# Minibinder variants against a DUF4352 domain-containing protein

The target is a DUF4352 domain-containing protein from a Chlorobiaceae bacterium.

Target sequence: MNVNAYAAPTVRVIEQNIPSGGHIKSFVYTPYEKACYEEAFQADAEGESQAVKAARISSVPKGGIVTINFETKKTGIVETESWIYVVTDDSGKELYRRQGLPSIASPGGKDGLYNFDALLIPVKLPDSFRINIISRSHNAQNVYQVSSGHSAVAIL

Starting binder: DEYTYPEYALILRLTVREFKKSDPGIQENLKPGMIYVRKQALKARGDLDEAEVDQLLKKLPQEVKKKVKEFLKQ

Predicted complex (target, then binder):
């Protein structure tokens, strides 16, 4: 039996119904432990005190971090403030929700308007969960399935 | 449901990291969001300096600058 000790989180698109394709270029989930490690690593690289390092680590949300890059066609400005993030377990039970941060896709790239948002999830999540991005302006949603880590293969 | 200063500071670090990885055209797209998050972090800490924000705004294209000012008034 091959035992794979670690796997990066995976994301699968379940629904993509937001008009103009809601062209998400990347959707990255960073689990709590990895986000803590990254903050600790950055604090050390910046030569920060142990007190500042501890404060940075303590700011990491227990449910981890989602970062999203997306792009739309030039027909309008996409504002993530019109989005609602809803995090559910696999059965559809709501675990957390939050409105997106205000952002302004601005003209600067030749292929369209680019946008970025981050979601801090303050509650611990199961190993498998869903994130729904609900566009209030389009009355539509995208749905993503997230696996936050590798399940240990039982060796019996 | 307002983020705290440490949370906005974390979001700002994430946004700066995305900025540094991006091609120049995408970097211009990211500036308005970075300015917004920086303002919110300073506001949450009690250190907001409107003159510093105004200097950052001078670097944006005019059509974007107006929209960002609307967001920053919130």
């Amino acid at each position: 039996m091959n035992v794979n000790a670690y796997a990066a989180p995976t994301v699968r698109v379940i629904e993509q119904n937001i008009p103009s394709g809601g062209h998400i270029k990347s959707f990255v989930y960073t689990p709590y432990e990895k986000a803590c490690y990254e903050e600790a690593f950055q604090a050390d690289a910046e030569g920060e005190s142990q007190a500042v390092k501890a404060a940075r680590i303590s700011s990491v949300p227990k449910g981890g971090i989602v970062t999203i890059n997306f792009e739309t066609k030039k027909t309008g400005i996409v504002e993530t403030e019109s989005w609602i993030y809803v995090v559910t377990d696999d059965s559809g039970k709501e675990l957390y929700r939050r409105q997106g941060l205000p952002s302004i896709a601005s003209p600067g790239g030749k292929d369209g308007l680019y946008n970025f948002d981050a979601l801090l999830i303050p509650v611990k999540l199961p190993d498998s969960f869903r994130i729904n991005i609900i566009s209030r302006s389009h009355n539509a949603q995208n749905v993503y399935q997230v696996s936050s880590g590798h399940s240990a293969v039982a060796i019996l | 449901d307002e983020y705290t200063y440490p949370e906005y500071a974390l979001i700002l670090r994430l946004t700066v990291r995305e900025f540094k990885k991006s091609d120049p055209g995408i970097q211009e797209n990211l500036k308005p969001g970075m300015i917004y998050v920086r303002k919110q972090a300073l506001k949450a800490r009690g250190d907001l300096d409107e003159a510093e924000v105004d200097q950052l705004l001078k670097k944006l294209p005019q059509e974007v600058k107006k929209k960002v000012k609307e967001f920053l008034k919130q």

All structures and binding outcomes here are computational predictions, not experimental measurements.

## Variant 1

Leu14Arg, Pro32Val and Val68Ile replaced binder residues that packed against target Ile65 (Leu14) and Ile104 (the other two). The variant was predicted to bind worse than the starting design. Arg14 formed a salt bridge with target Glu38, but the binder shifted and its Asn29 lost a hydrogen bond to the target's Tyr114 backbone, suggesting that the new charge pair could not offset a poorer fit.

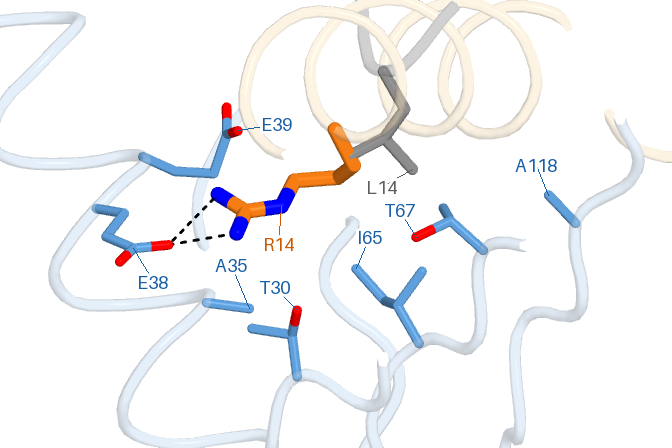
Leu14Arg near target Glu38 and Ile65, with the old side chain gray, the new one orange and target residues blue. Throughout, dashed lines are the polar contacts of just the one model drawn; the text goes by what most predictions agree on, which may be fewer bonds.

## Variant 2

Tyr3Trp, Tyr8Asn and Gln74Met came together. Binder Tyr3 had lain against target Arg98, Leu101 and Leu120, hydrogen-bonding to Arg98 and the Leu120 backbone; the other two only grazed the target. The predicted effect was strongly negative. No reliable binding arrangement emerged, perhaps because tryptophan was too bulky here.

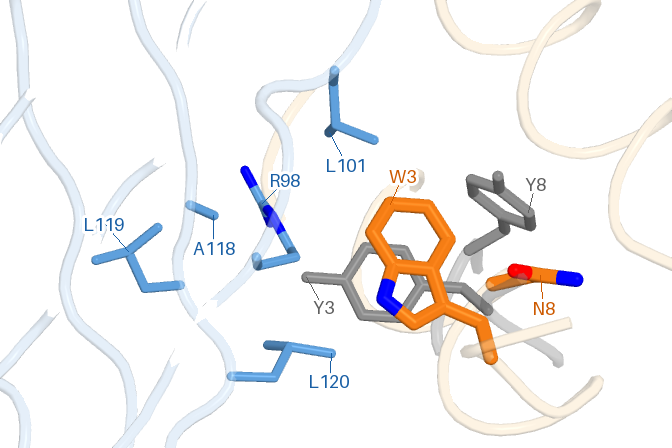
Tyr3Trp and Tyr8Asn near target Arg98, Leu101 and Leu120.

## Variant 3

Tyr3Phe removed that tyrosine's hydroxyl, while Ile26Thr and Asn29Thr changed helix 2 residues resting on target Tyr114. Asn29 had also hydrogen-bonded to the target backbone at Ser106 and Tyr114. The modelled interface deteriorated sharply. Both threonines still touched Tyr114, but positions 3 and 29 lost their hydrogen bonds, a plausible cause.

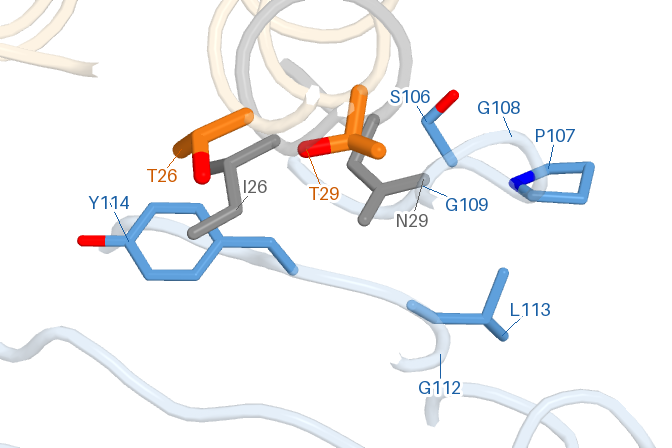
Asn29Thr and Ile26Thr near target Ser106 and Tyr114.

## Variant 4

Glu18Ile replaced a helix 1 residue that hydrogen-bonded to target Asn69 and Tyr114 and packed on Phe116. Glu28Leu replaced one with a backbone hydrogen bond to target Ser106. The pair was predicted to be very damaging, leaving the binder's placement uncertain. Isoleucine's side chain cannot hydrogen-bond, which may explain this.

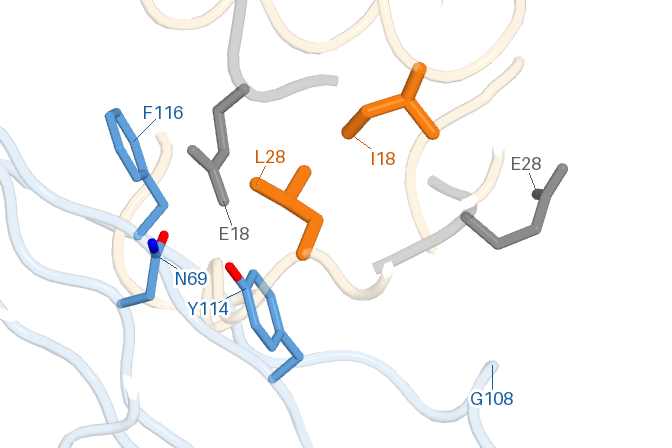
Glu18Ile and Glu28Leu laid onto the earlier pose, near target Asn69, Tyr114 and Phe116.

## Variant 5

Tyr3Leu changed the tyrosine beside target Arg98, and Gly25Arg a residue that brushed target Gly108 and Gly109. Together they were predicted to be harmless, though no improvement, so the starting design remained the running best. Leu3 still packed against target Arg98 and Leu101, suggesting that the tyrosine's hydrogen bonds were dispensable here.

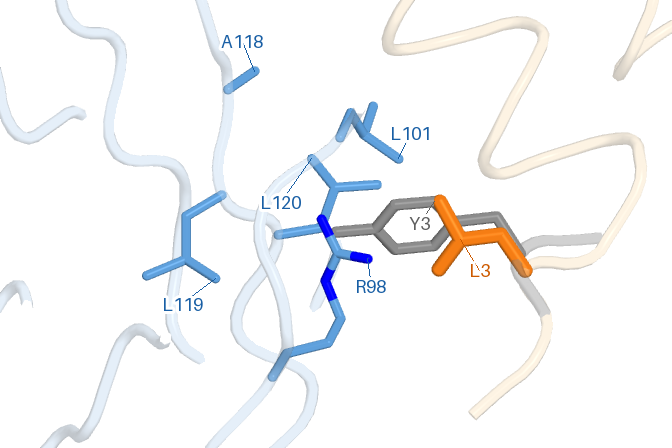
Tyr3Leu near target Arg98, Leu101 and Leu120.

## Variant 6

Glu7Met altered a contact with target Leu120, Glu18Trp replaced the partner of target Asn69, and Gly25Gln changed a peripheral position. This variant was predicted to bind far worse. It found no dependable pose, possibly because a large ring suited Glu18's partly polar site poorly.

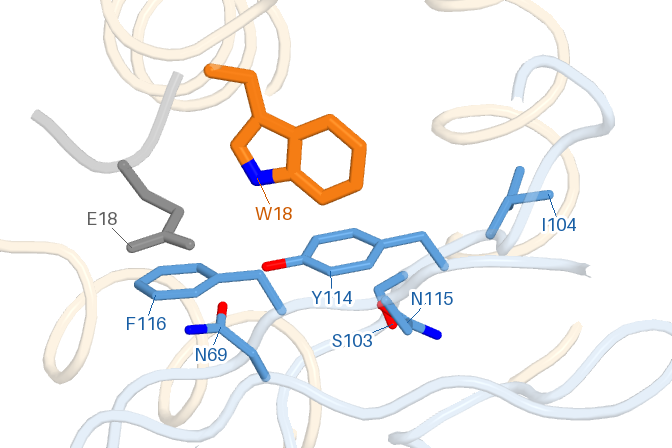
Glu18Trp laid onto the earlier pose, near target Asn69, Tyr114 and Phe116.

## Variant 7

Pro32Glu and Val68Ala replaced residues packed against target Ile104, while Lys67Ala changed one without a lasting contact. The predicted effect was negative. Glu32 still reached Ile104 but Ala68 did not, and binder Phe71 left target Pro102. Thinner nonpolar cover over this target loop was a likely cost.

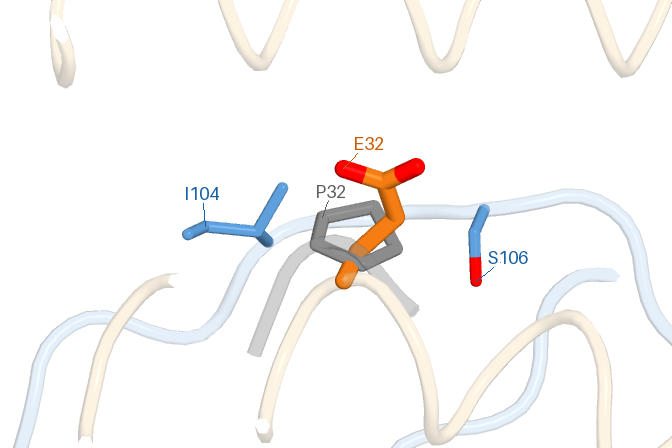
Pro32Glu near target Ile104 and Ser106.

## Variant 8

Tyr8Arg, Arg17Lys and Glu18Gln changed helix 1 residues that had, respectively, grazed target Leu101, formed a salt bridge with Glu38 and hydrogen-bonded to Asn69 and Tyr114. The set was predicted to be very harmful. Although two replacements were conservative, no trustworthy complex formed, leaving no contacts to explain why.

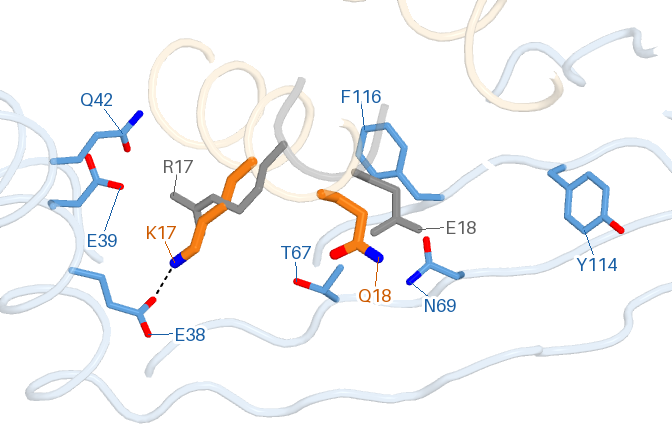
Glu18Gln and Arg17Lys near target Glu38, Asn69 and Tyr114.

## Variant 9

Tyr3Glu and Glu18Gln revisited the residues beside target Leu120 and Asn69. Arg13Asp reversed a charge that paired with target Glu39 but also lay against target Arg56. Binding was predicted to be much worse, with no settled pose. Repulsion between Asp13 and target Glu39 may have contributed.

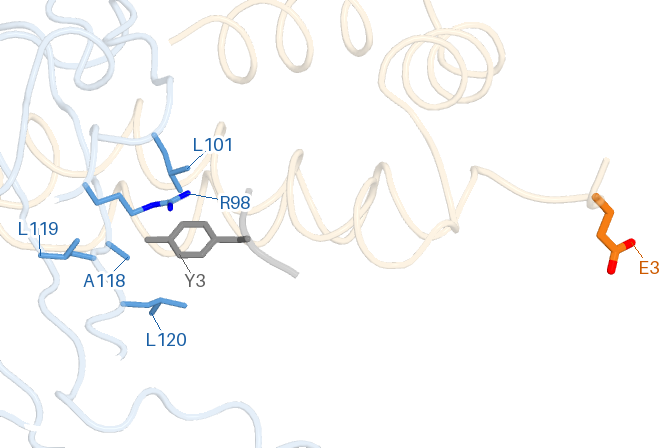
Tyr3Glu laid onto the earlier pose, near target Arg98, Leu101 and Leu120.

## Variant 10

Leu14Met and Glu18Arg replaced the neighbours of target Ile65 and Asn69, respectively. The modelled interface deteriorated. Met14 kept its contact and added target Thr30, but the binder shifted, and Arg18 hydrogen-bonded to target Ser26 instead of Asn69 and Tyr114. Binder positions 15 and 18 both stopped packing on target Phe116, suggesting that helix 1 was less well seated.

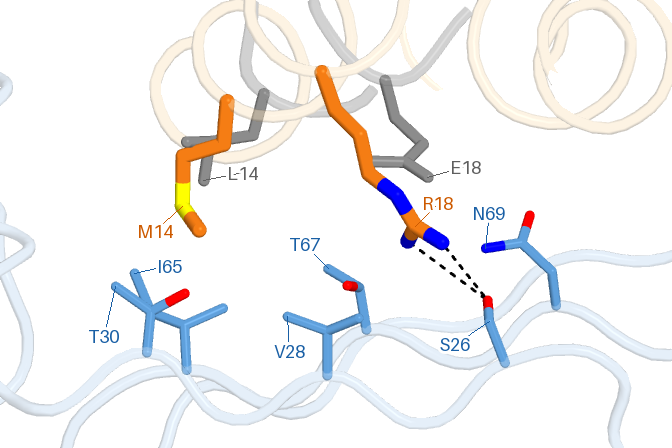
Glu18Arg and Leu14Met near target Ser26, Ile65 and Asn69, with the old binder laid onto the new pose.

## Variant 11

Arg17Trp and Ile26Phe put aromatic rings in place of a salt bridge to target Glu38 and a contact with target Tyr114. They were predicted to be highly damaging. The binder could not be placed reliably; lost charge pairing or added bulk could have been responsible.

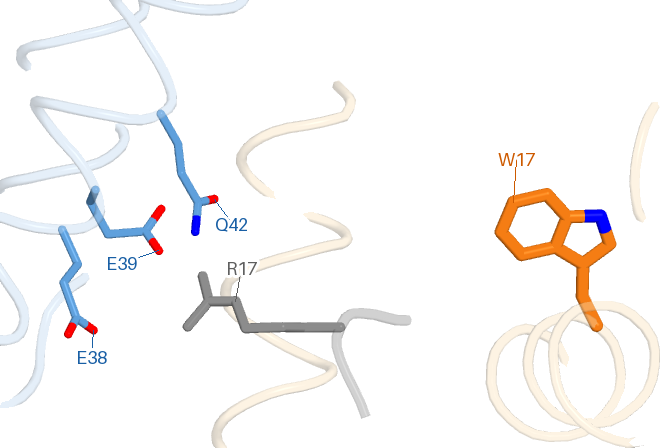
Arg17Trp laid onto the earlier pose, near target Glu38, Glu39 and Gln42.

## Variant 12

Pro24Glu and Gly33Lys changed helix 2 positions with no persistent target contact. The variant was predicted to bind better and became the running best, carrying both replacements forward. Lys33 packed against target Leu101, hydrogen-bonded to the Phe116 backbone and formed a salt bridge with Asp117, while Glu24 made no steady contact. Lysine's long hydrocarbon stem and charged tip probably suited this mixed site, though it was not tested alone.

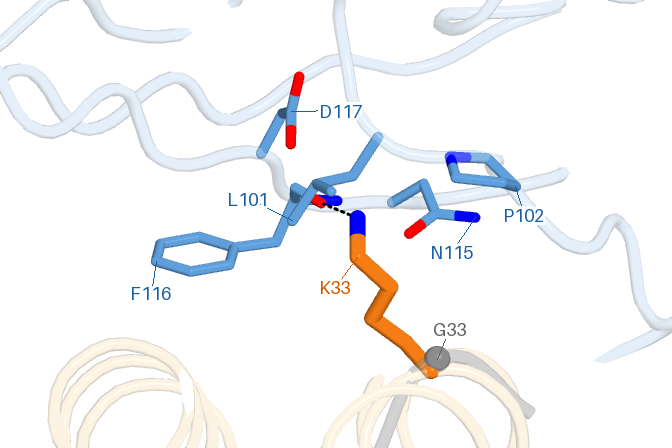
Gly33Lys near target Leu101, Phe116 and Asp117.

## Variant 13

Tyr8Asn replaced a light contact with target Leu101, and Asn29Arg a residue hydrogen-bonded to target Ser106 and the Tyr114 backbone. Against the new running best, the predicted effect was strongly negative. Asn8 lost touch, and Arg29 packed against both former partners without hydrogen bonds. As with threonine earlier, asparagine's amide geometry seemed hard to replace.

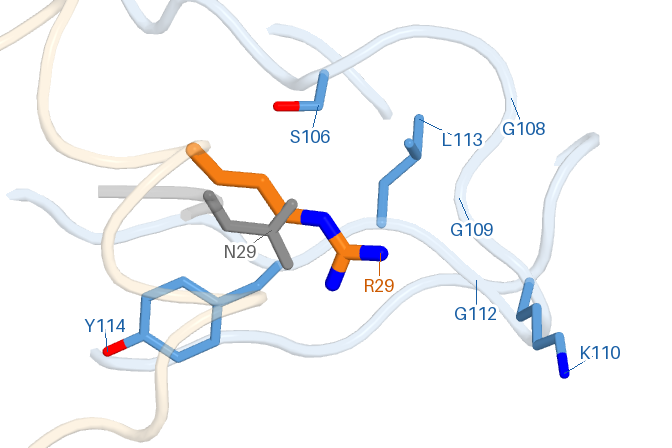
Asn29Arg near target Ser106 and Tyr114.

## Variant 14

Ile11Ala shortened a side chain packed on target Leu101 and Leu120, while Leu14Asp put a charge against target Ile65 and Phe116. The variant was predicted to bind far worse and had no credible pose. Losing nonpolar packing while pressing a carboxylate against a greasy surface was the likely problem.

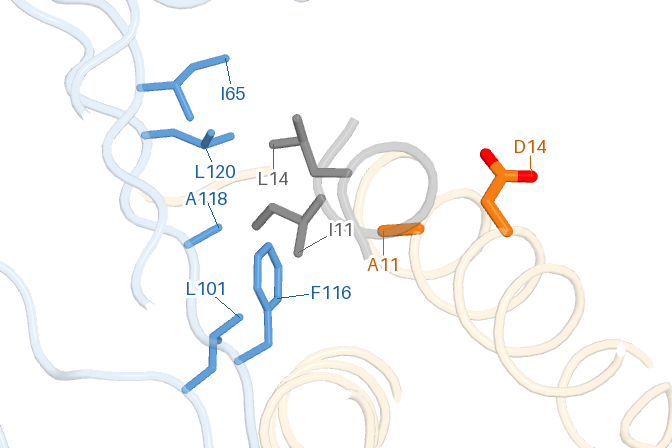
Leu14Asp and Ile11Ala laid onto the earlier pose, near target Ile65, Phe116 and Leu120.

## Variant 15

Glu2Asp shortened a residue that skimmed target Arg98; Thr4Ser and Arg38Met changed residues without stable target contacts. The modelled interface improved, and all three entered the running best. None gained a contact, but binder Lys59 formed salt bridges with target Glu46 and Glu48, despite nearby Arg56, while binder Glu18 and Asn29 each lost an interaction with target Tyr114. Any benefit was probably indirect.

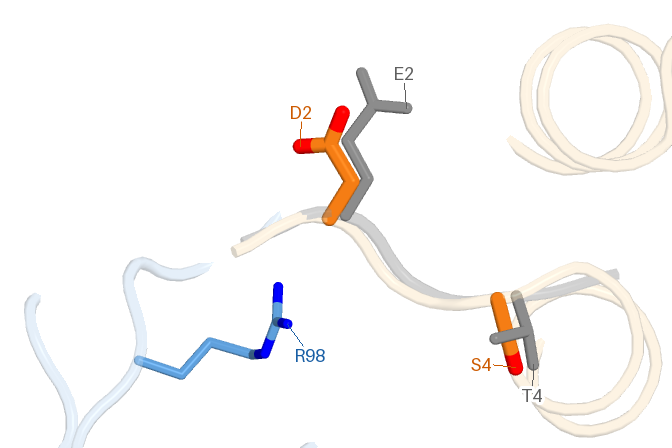
Glu2Asp and Thr4Ser near target Arg98.

## Variant 16

Gln40Met and Lys67Glu replaced residues with no lasting hold on the target. They were predicted to be tolerated, without gain, and were not kept. Neither new side chain engaged the target, consistent with the neutral result, although binder Lys33 added a hydrogen bond to target Ser103.

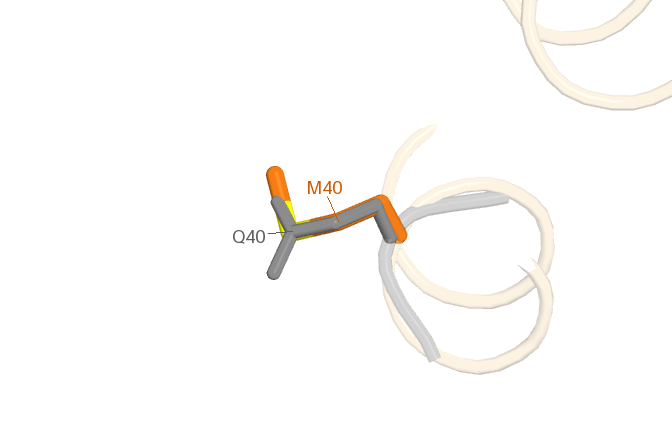
Gln40Met, with no target residue close enough to draw.

## Variant 17

Arg13Trp replaced the residue that paired with target Glu39, hydrogen-bonded to Ser59 and lay against Arg56. Pro32Ser changed a contact with target Ile104, and Lys58Phe a noncontacting position. The combination was predicted to be harmful. Trp13 kept only the Arg56 packing and Ser32 scarcely reached Ile104, so these losses probably outweighed any relief from charge repulsion.

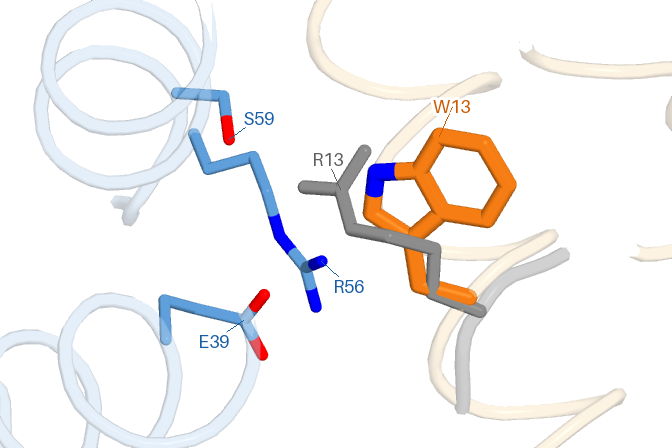
Arg13Trp near target Glu39, Arg56 and Ser59.

## Variant 18

Asp2Met changed a slight contact with target Arg98, and Tyr3Phe removed the hydroxyl bonded to the target's Leu120 backbone. Binding was predicted to be worse. Met2 lost touch, and Phe3 packed on target Arg98 and Leu101 but no longer Leu120. Since leucine had been tolerated with similar contacts, the missing hydroxyl alone did not explain this.

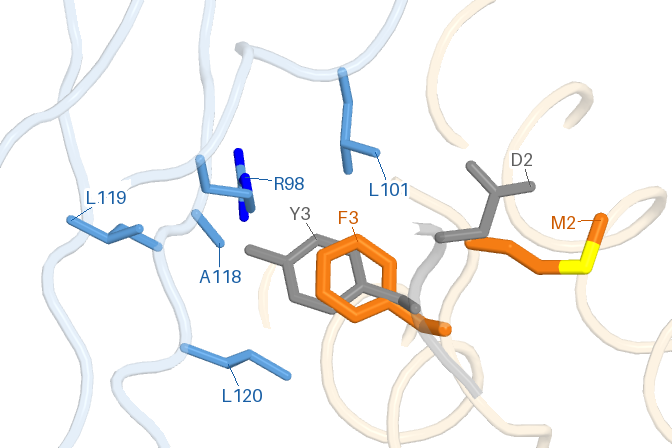
Tyr3Phe and Asp2Met near target Arg98, Leu101 and Leu120.

## Variant 19

Arg13Asn and Lys33Phe replaced the salt-bridge partners of target Glu39 and Asp117, while Arg17Tyr changed a residue now only grazing target Glu38 and Gln42. The predicted effect was severely negative. No convincing pose remained, plausibly because both charge pairs were removed together.

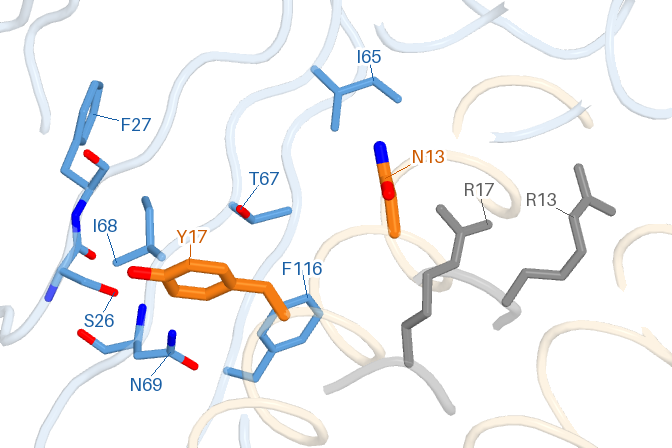
Arg13Asn and Arg17Tyr laid onto the earlier pose, near target Ile65, Asn69 and Phe116.

## The final design

Variant 15 was the best overall, combining Glu2Asp, Thr4Ser, Pro24Glu, Gly33Lys and Arg38Met. It was predicted to bind far better than the start, with a confidently modelled interface.

Final binder: DDYSYPEYALILRLTVREFKKSDEGIQENLKPKMIYVMKQALKARGDLDEAEVDQLLKKLPQEVKKKVKEFLKQ

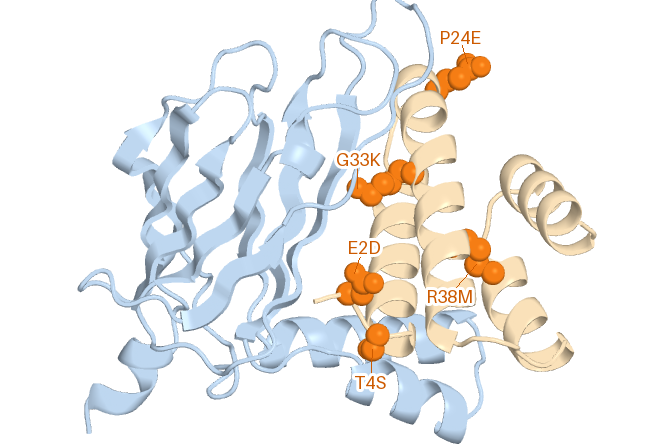
The final complex, with the target pale blue, the binder pale orange and side chains differing from the start as orange spheres.

## What this target wants

Every variant combined replacements, so preferences at single positions are inferences. The predictions favor a nonpolar helix 1 face, with binder Leu10, Ile11 and Leu14 covering target Leu120, Leu101, Ile65 and Phe116. Binder position 3 took tyrosine or leucine against target Arg98 and Leu101. On helix 2, Ile26 covered target Tyr114, while Pro32 and Tyr36 covered target Ile104.

Around this packing, the predictions favor specific polar partners: binder Lys33 for target Asp117 and the nearby backbone, Arg13 for target Glu39, Glu18 for target Asn69, and Asn29 for the target's Tyr114 backbone. Binder Lys59 added salt bridges to target Glu46 and Glu48.

They disfavor shrinking or charging the nonpolar face and swapping polar partners for bulky rings. Every variant that replaced binder Arg13, Glu18, Asn29 or Pro32 was predicted to bind worse, even with a change as mild as Glu18Gln. The most promising move was to give an unused position, such as binder Gly33, a side chain that could reach a complementary target group while leaving the established packing intact.